User: A histidine in a loop stands out at an otherwise helical site on a NIPSNAP domain-containing protein from Actinomycetota. What suits an antibody Fv there?

Target: MGITAVTTWECTPASLPVLVEGSREAAPLHESMGAKNARLLRDSHGSNTVAHYALDFDSHEAYGAFIDAMRAHEWWSQLEAAVAEAHPNVLLKGTTVYYDVLSG

Starting Fv: VH: EVQLQESGPSLVKPSQTLSLTCSVTGDSITNDYWSWIRKFPGNKLEYMGYISISGSTKYHPSLKSRISITRDTSKNQYYLQLNSVTTEDTATYYCASNWKDVWGAGTTVTVSS VL: DIVLTQSPATLSVTPGDSVSLSCRASQSVYGSVHWYQQKSHESPRLLIKYSKTRMSGIPSRFSGSGSGTDFTLSINSVETEDFGMYFCQQSYTSPRTFGGGTKLEIK

A model of the two together, with the target as the first chain:
């Protein structure tokens, strides 16, 4: 059963380039640990301050294994430090995990 | 195109401080993680540490008591200081970008009396 | 520290041969292994990131595979420009560490 995890970010216009570059660099890392189809999405007609980083997984089990592995990764502590230092210019708003009813 | 160039002394006496500069062109130093790596005689590579986008640092535990990595964003440069050097610190020193995957040409430092 | 063991230490080949270079980690690093090439008097050049992702500008004859503890860099039909040192590096946990290298040399 397909899973999509979407992490919502809010940032100032000046901070957007760093969020974009950080996401571009994180994508192959995340994909090396079981995630698929990494993408960073912006509203085409909405707020310029919000971006969504999406990862697909084949199952809840794959997502759980990914989270356990990522929490132990040096990248995770780097991310936590970067978010704390960038506050309030870059905000991690949360992660929502979706059930993909169209994937078999 | 991002380019990195190391500069500093080629000879340092034991017990002194080794100070190196990495000059970065083609990108802002605030947009990446910036590392120091060294290669010993005999082709052994050691990842010495880095300075993050936010300016925080992470060091190899064996060097933690004597290493310092700092930056000057107005000059677009970052620096290595290694205190209390010995002949075991003789190596070629590289600066490198983590996200752009670019290395400097390297600078060879000999520690000798 | 995570130890990366590269084998063989030296690999002597004729141009046109296909080769595989091994990197073994002392514990799982998942996919967080990177491959570098270093020719004489040059700085290291990143070939493969995160086990399998070939960097832009790297010829398709280079490929990477593996996960967990066992990783392989493959070179299909070695060319004369490929001779030099190859290092693996892990970035899963601090301190980041390198393997001891494999020298690829002409037979």
């Amino acid at each position: 059963m397909g899973i999509t995890a979407v992490t919502t970010w809010e940032c100032t216009p000046a901070s957007l380039p760093v969020l974009v570059e950080g996401s571009r660099e994180a994508a192959p890392l995340h994909e090396s640990m079981g995630a698929k189809n990494a993408r960073l999405l912006r509203d085409s007609h909405g707020s310029n301050t919000v971006a969504h980083y999406a990862l697909d997984f084949d199952s809840h089990e794959a997502y759980g294994a990914f989270i356990d592995a990522m929490r132990a990764h040096e990248w995770w502590s780097q991310l936590e430090a970067a978010v704390a230092e960038a506050h309030p210019n870059v905000l991690l708003k949360g992660t929502t995990v979706y059930y993909d009813v169209l994937s078999g | 195109e991002v380019q990195l160039q190391e500069s500093g002394p080629s000879l340092v006496k034991p017990s002194q401080t080794l100070s190196l500069t990495c000059s970065v062109t083609g990108d802002s130093i605030t947009n990446d993680y910036w590392s120091w790596i060294r290669k010993f005689p005999g082709n052994k590579l050691e990842y010495m540490g880095y300075i993050s986008i936010s300016g925080s640092t992470k060091y190899h535990p064996s060097l933690k008591s004597r290493i310092s990595i700092t930056r000057d964003t107005s000059k677009n440069q970052y620096y290595l200081q290694l205190n209390s050097v010995t002949t075991e610190d003789t190596a070629t020193y590289y600066c490198a970008s983590n996200w752009k995957d670019v290395w400097g040409a390297g600078t060879t430092v000999t520690v000798s009396s | 520290d995570i130890v990366l063991t590269q084998s063989p230490a030296t690999l002597s080949v004729t141009p046109g041969d296909s080769v595989s270079l091994s990197c073994r980690a002392s514990q799982s690093v998942y996919g967080s292994v990177h491959w570098y090439q270093q020719k004489s008097h040059e700085s290291p050049r990143l070939l493969i990131k995160y086990s399998k992702t070939r960097m832009s500008g790297i010829p398709s004859r280079f490929s990477g595979s593996g996960s967990g503890t066992d990783f392989t860099l493959s070179i299909n039909s070695v060319e004369t420009e490929d001779f030099g040192m190859y290092f693996c590096q892990q970035s899963y946990t601090s301190p980041r560490t390198f393997g001891g290298g494999t020298k690829l040399e002409i037979k």

Expert: That histidine is H73. All structures and outcomes here are computed, so statements about binding are predictions rather than measurements. HC and LC mark heavy- and light-chain residues, unprefixed residues are the target's, and numbering is sequential along each chain.

User: What does HC W99R/LC S32V/LC Y92M do?

Expert: It is expected to leave affinity about unchanged, so the starting design stays. In CDR-H3, arginine trades tryptophan's packing against E21 and G22 for a salt bridge to E25. The CDR-L1 valine loses a hydrogen bond to H73 but meets L29, while the CDR-L3 methionine gives up hydrogen bonds and reaches M33. Gains and losses may cancel.

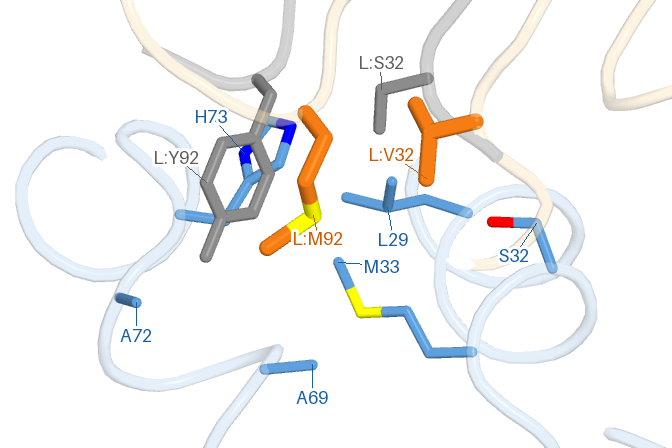
LC Y92M/LC S32V near L29, M33 and H73, with old side chains gray, new ones orange and target residues blue. The close-ups each come from a single predicted structure, whose polar contacts are dashed; the discussion ignores those that don't recur across predictions.

User: And HC I53K/LC S32V/LC S91D/LC Y92M?

Expert: This candidate is expected to enhance affinity and becomes the best design so far. The pose shifts, and HC 53 in CDR-H2 leaves V18 to pair with E25. LC D91 forms a backbone hydrogen bond with H73, while the valine and methionine together cover L29, M33, A69, A72 and H73. Charge pairing and nonpolar burial may both contribute.

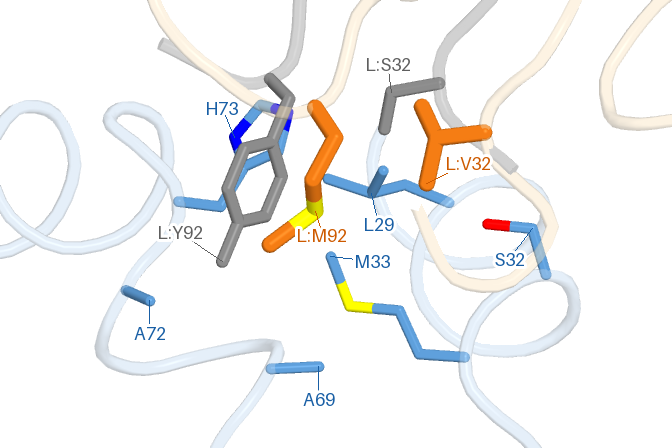
LC Y92M/LC S32V beside L29, M33, A69 and H73.

User: What about adding HC W99R/LC T53M?

Expert: The pair is predicted to be helpful and is carried forward. Where tryptophan only rested against E25, arginine bridges to both E21 and E25, a natural match for this acidic patch. In CDR-L2, the longer methionine reaches P28, whereas threonine had no steady contact. Either could supply the gain.

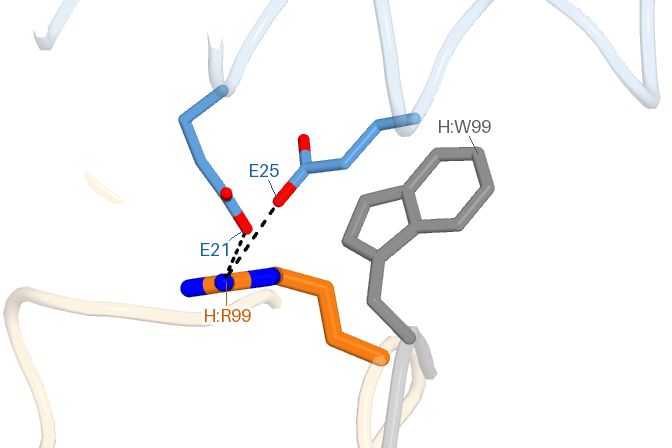
HC W99R with E21 and E25.

User: How does HC Y50F/HC R99M/LC G31S fare?

Expert: It is expected to reduce affinity and is dropped. Without its hydroxyl, HC 50 in CDR-H2 loses hydrogen bonds to E74 and Q78, and neutral methionine cannot keep arginine's salt bridges. Serine's added packing against target S32 apparently does not compensate.

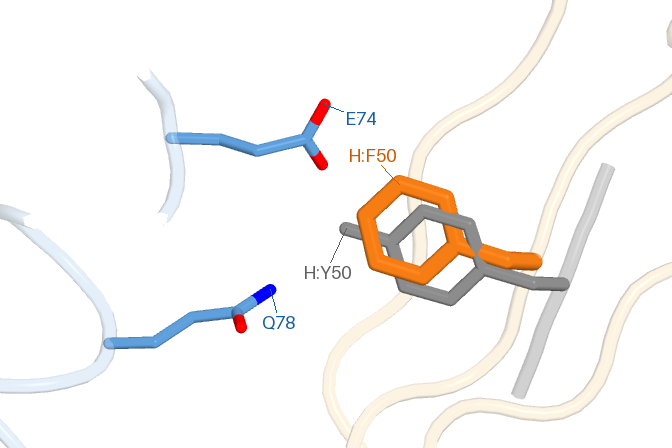
HC Y50F with E74 and Q78.

User: And HC D101N/LC Y30V/LC M92F?

Expert: These substitutions are predicted to be harmful. LC 30 in CDR-L1 moves from A69 to M33, and phenylalanine loses methionine's contacts with A72 and H73, perhaps because a rigid ring follows this surface less well. HC 101 has no steady contact either way.

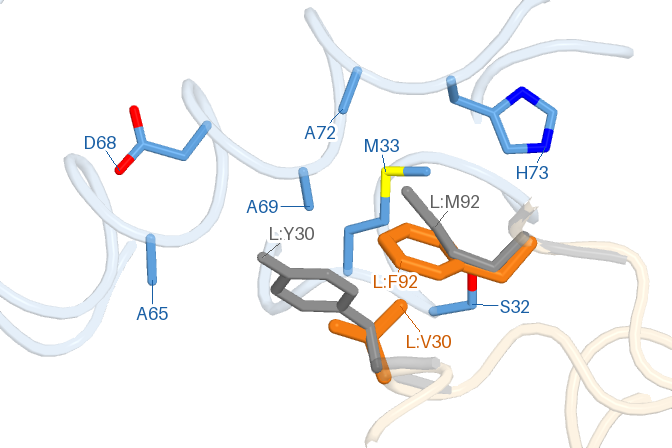
LC M92F/LC Y30V near M33, A69, A72 and H73.

User: What follows from HC Y50K/HC K58A/LC V32Q?

Expert: This set is expected to reduce affinity sharply. HC 50 exchanges hydrogen bonds for a salt bridge to E74, but alanine removes the bridge from HC 58. Glutamine abandons L29 for target S32 and H73, and LC G31 loses its backbone bond to target S32. A longer, polar side chain may unsettle that nonpolar patch.

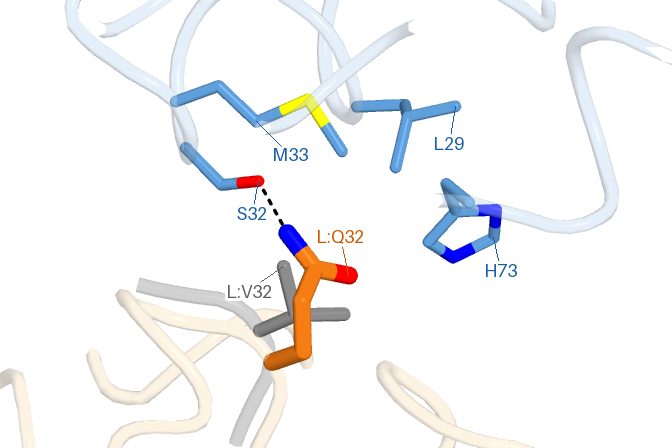
LC V32Q among target L29, S32, M33 and H73.

User: What about HC Y33R/HC D101G/LC T93Y?

Expert: Predicted to be helpful, this becomes the best design so far. HC 33 in CDR-H1 loses its Q78 packing, the new tyrosine only grazes A72, and HC 101 still has no steady partner. These contacts explain little, though neighboring LC S94 gains a hydrogen bond to E74, and a more positive binder may suit the acidic site.

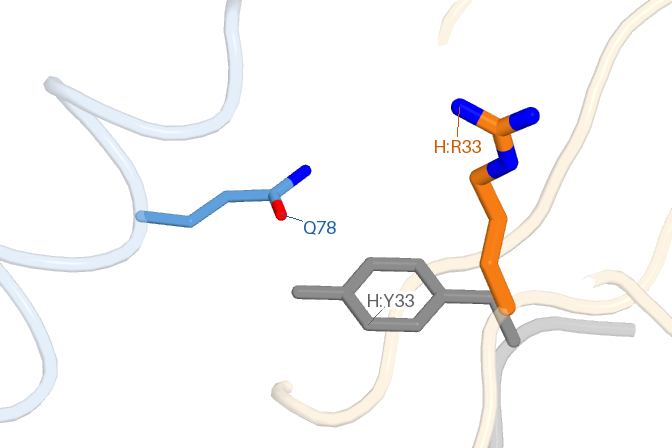
HC Y33R beside Q78.

User: And HC S52K/LC Y50R?

Expert: That candidate is expected to reduce affinity. The lysine scarcely reaches the target. In CDR-L2, arginine keeps tyrosine's partners, target P28, L29 and S32, but nearby packing on P28 and M33 is lost, suggesting a poorer fit. E74 gains a bridge from HC R33 and loses its bond to LC S94.

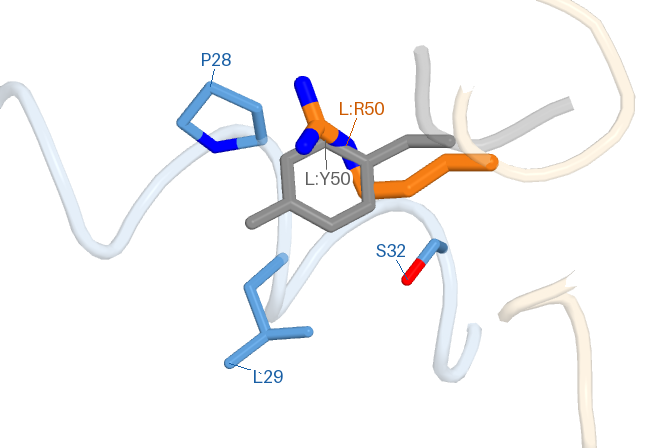
LC Y50R against target P28, L29 and S32.

User: What does HC K53I/LC Y30T/LC M53V do?

Expert: It is predicted to be harmful. Isoleucine forfeits the E25 salt bridge, valine appears too short to reach P28, and threonine meets M33 instead of A69. Any of these could account for the decline.

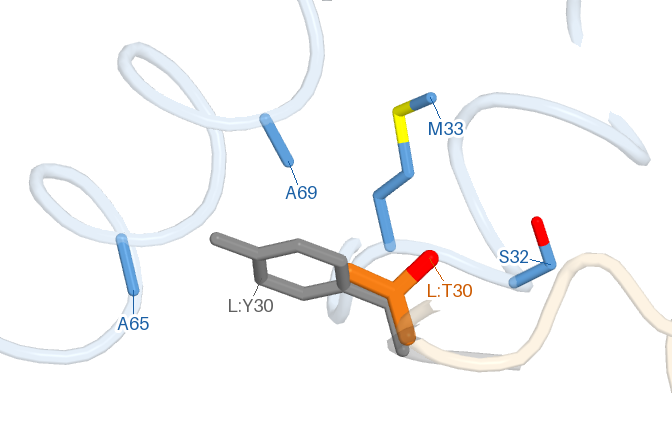
LC Y30T near M33 and A69.

User: How about HC R99I/LC Y50N/LC S94T?

Expert: Together they are expected to reduce affinity greatly. Isoleucine still lies against E25 but offers no charge to it or to E21. The smaller asparagine loses L29, and threonine drops the hydrogen bond to E74, so separate parts of the interface suffer at once.

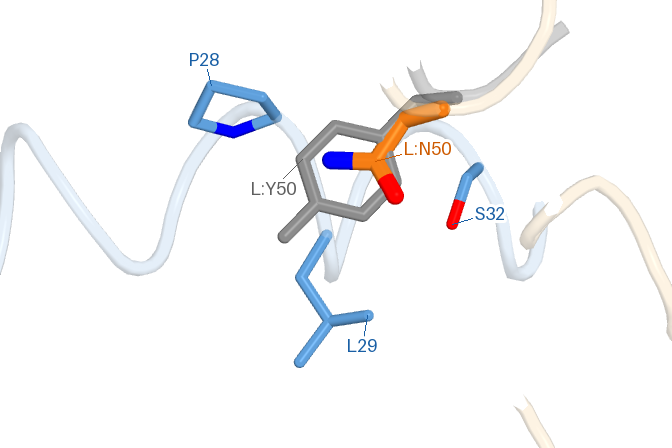
LC Y50N with target P28, L29 and S32.

User: And HC N31S/HC K58I/LC Y30H?

Expert: This candidate is predicted to be harmless, though without a gain it is not kept. Histidine preserves tyrosine's contact with A69, and HC 31 in CDR-H1 stays marginal. Isoleucine replaces the E74 salt bridge with packing, and LC S94 loses its bond there, suggesting E74 has partners to spare.

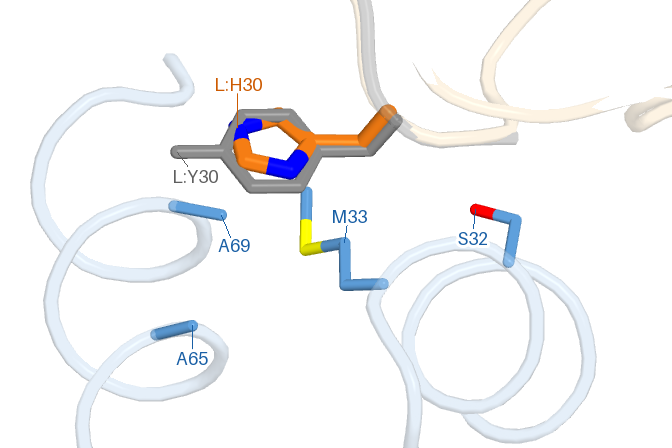
LC Y30H near M33 and A69.

User: What happens with HC R99N/LC V32T/LC Y50S/LC S94I?

Expert: The combination is predicted to be very harmful. Asparagine loses the bridges to E21 and E25. Threonine and serine merely brush target S32, giving up P28, L29 and M33, while isoleucine touches E74 without hydrogen bonding. Small polar side chains seem unable to cover the nonpolar patch.

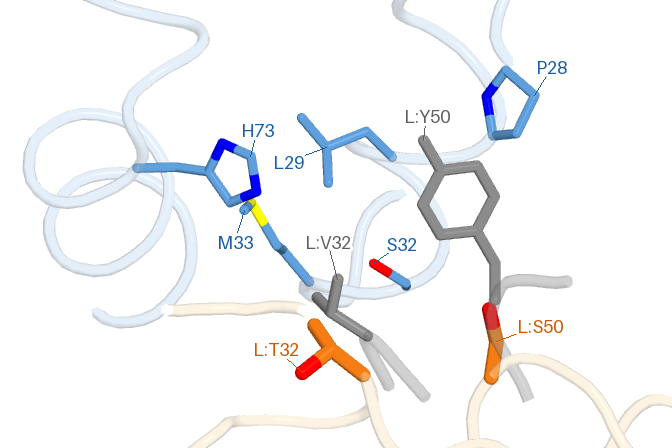
LC Y50S/LC V32T near P28, L29 and M33.

User: And LC G31E/LC V32T?

Expert: This pair is expected to reduce affinity. Glutamate keeps glycine's backbone bond to target S32 but brings negative charge to an acidic target. Threonine, though valine's size, hydrogen-bonds to target S32 instead of covering L29 and M33, which suggests that nonpolar character matters here.

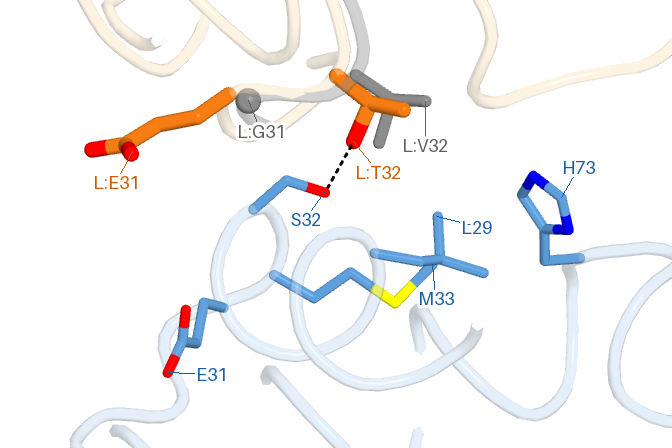
LC V32T/LC G31E beside target L29, E31, S32 and M33.

User: What about HC K53Y/LC G31L/LC Y50G/LC R96V?

Expert: It is predicted to be strongly harmful. The pose shifts, E25 loses its salt bridges, and valine removes the CDR-L3 bridge to E74. Glycine leaves no side chain to cover P28 and L29. New packing, by tyrosine on R24 and P28 and leucine on M33 and A65, seems a poor exchange.

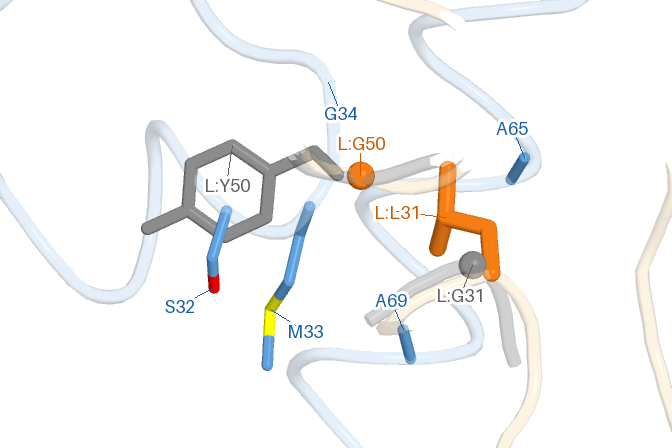
LC G31L/LC Y50G near target S32, M33 and A65, with the old binder laid onto the new pose.

User: How does HC N31S/LC Y50D/LC Y93L compare?

Expert: It is expected to reduce affinity steeply. Aspartate retains only P28 of tyrosine's partners, and LC S94 loses its E74 bond. The other substitutions remove only glancing contacts, so replacing the ring with a short acid is the likeliest cause.

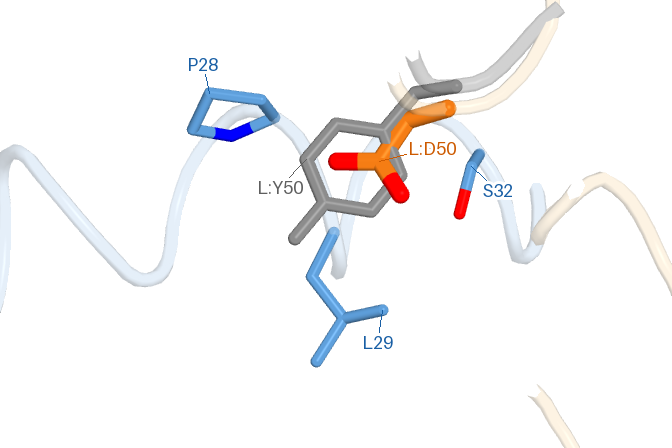
LC Y50D with target P28, L29 and S32.

User: And HC Y50R/HC R99Q/LC R96V?

Expert: Predicted affinity is about the same, so the best design so far stands. Valine loses its position's E74 bridge, but HC R50, replacing a hydrogen bond, and HC R33 both form new ones. Glutamine keeps only packing against E25. The rearranged charges around E74 may offset the bridges lost at E21 and E25.

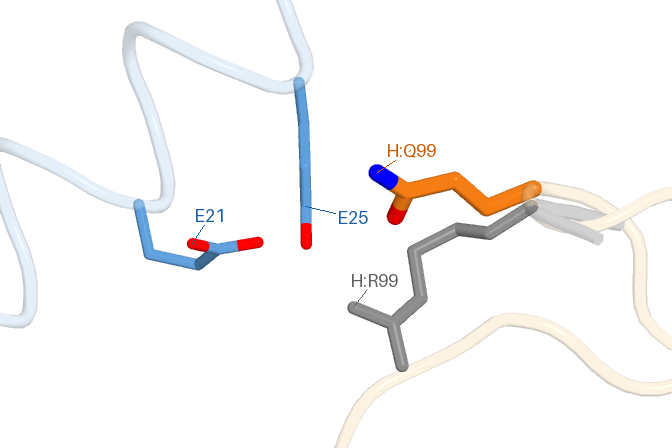
HC R99Q with E21 and E25.

User: What does HC K58Y/LC Y50E do?

Expert: These substitutions are predicted to be very harmful. The new tyrosine loses lysine's E74 bridge, a loss tolerated earlier with isoleucine. Glutamate still meets target P28, L29 and S32, but burying a charge there is probably costly, and LC V32 loses M33.

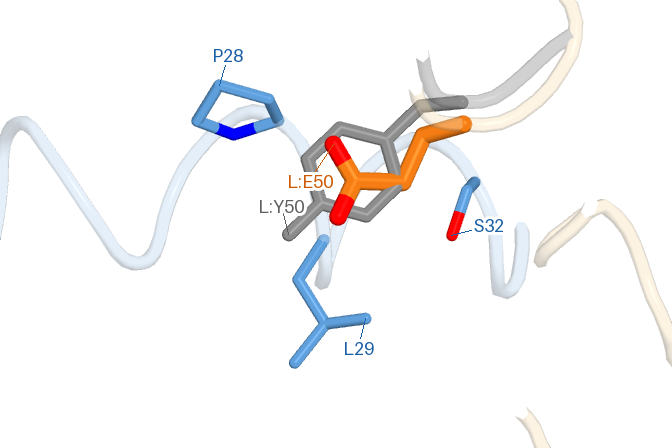
LC Y50E against target P28, L29 and S32.

User: And HC R99W/LC Y30L/LC V32L/LC M92D?

Expert: This candidate is expected to reduce affinity severely. No reliable pose emerges, so its contacts are unknown. Plausibly, it suffers from removing the charge that paired with E21 and E25 and placing an acid where methionine covered M33, A69, A72 and H73.

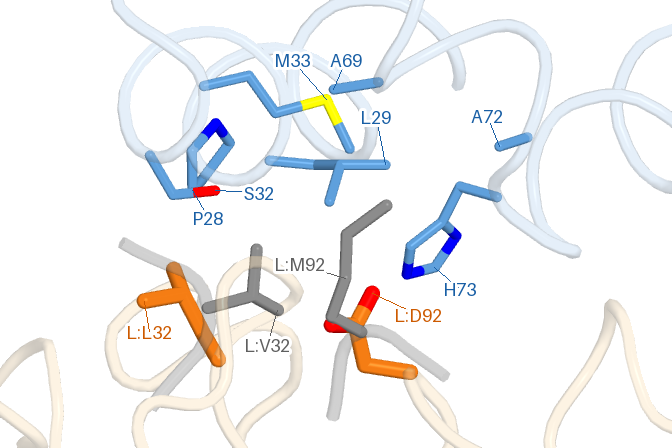
LC M92D/LC V32L with L29, M33, A69 and H73.

User: Which design is best overall?

Expert: The one carrying HC Y33R/I53K/W99R/D101G and LC S32V/T53M/S91D/Y92M/T93Y. Together these are expected to enhance affinity greatly over the start, and the modelled interface is confident.

Its sequence: VH: EVQLQESGPSLVKPSQTLSLTCSVTGDSITNDRWSWIRKFPGNKLEYMGYISKSGSTKYHPSLKSRISITRDTSKNQYYLQLNSVTTEDTATYYCASNRKGVWGAGTTVTVSS VL: DIVLTQSPATLSVTPGDSVSLSCRASQSVYGVVHWYQQKSHESPRLLIKYSKMRMSGIPSRFSGSGSGTDFTLSINSVETEDFGMYFCQQDMYSPRTFGGGTKLEIK

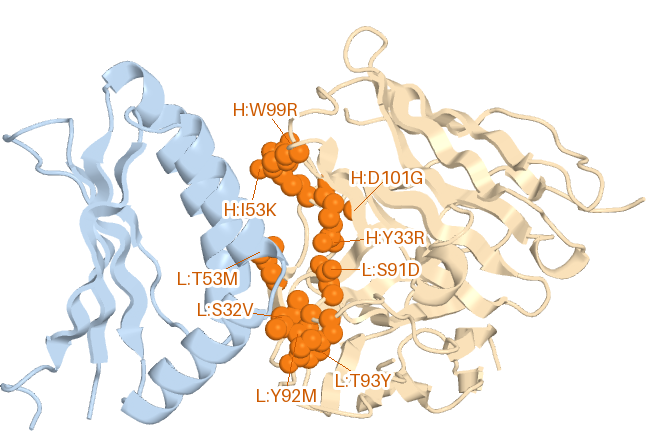
The whole final complex, with the target pale blue, the binder pale orange and side chains that differ from the start as orange spheres.

User: So what does this target want from a binder?

Expert: The predictions favor nonpolar packing flanked by positive charge, although substitutions always came in groups, so individual roles are inferred.

Over P28, L29 and M33 they favor tyrosine at LC 50, valine at LC 32 and methionine at LC 53. Flexible LC M92 extends that cover to A69, A72 and H73, with a ring at LC 30 against A69. LC G31 and LC D91 add backbone hydrogen bonds to target S32 and H73.

For the glutamates they favor long basic side chains: HC K53 for E25 and HC R99 for both E21 and E25. E74 takes salt bridges from HC K58 and LC R96 and hydrogen bonds from HC Y50 and LC S94, but its partners appear partly interchangeable.

They disfavor polar residues at LC 32, stripping the bridges to E21 and E25 without compensation, and above all replacing LC Y50, since every candidate that does so is predicted to bind more weakly.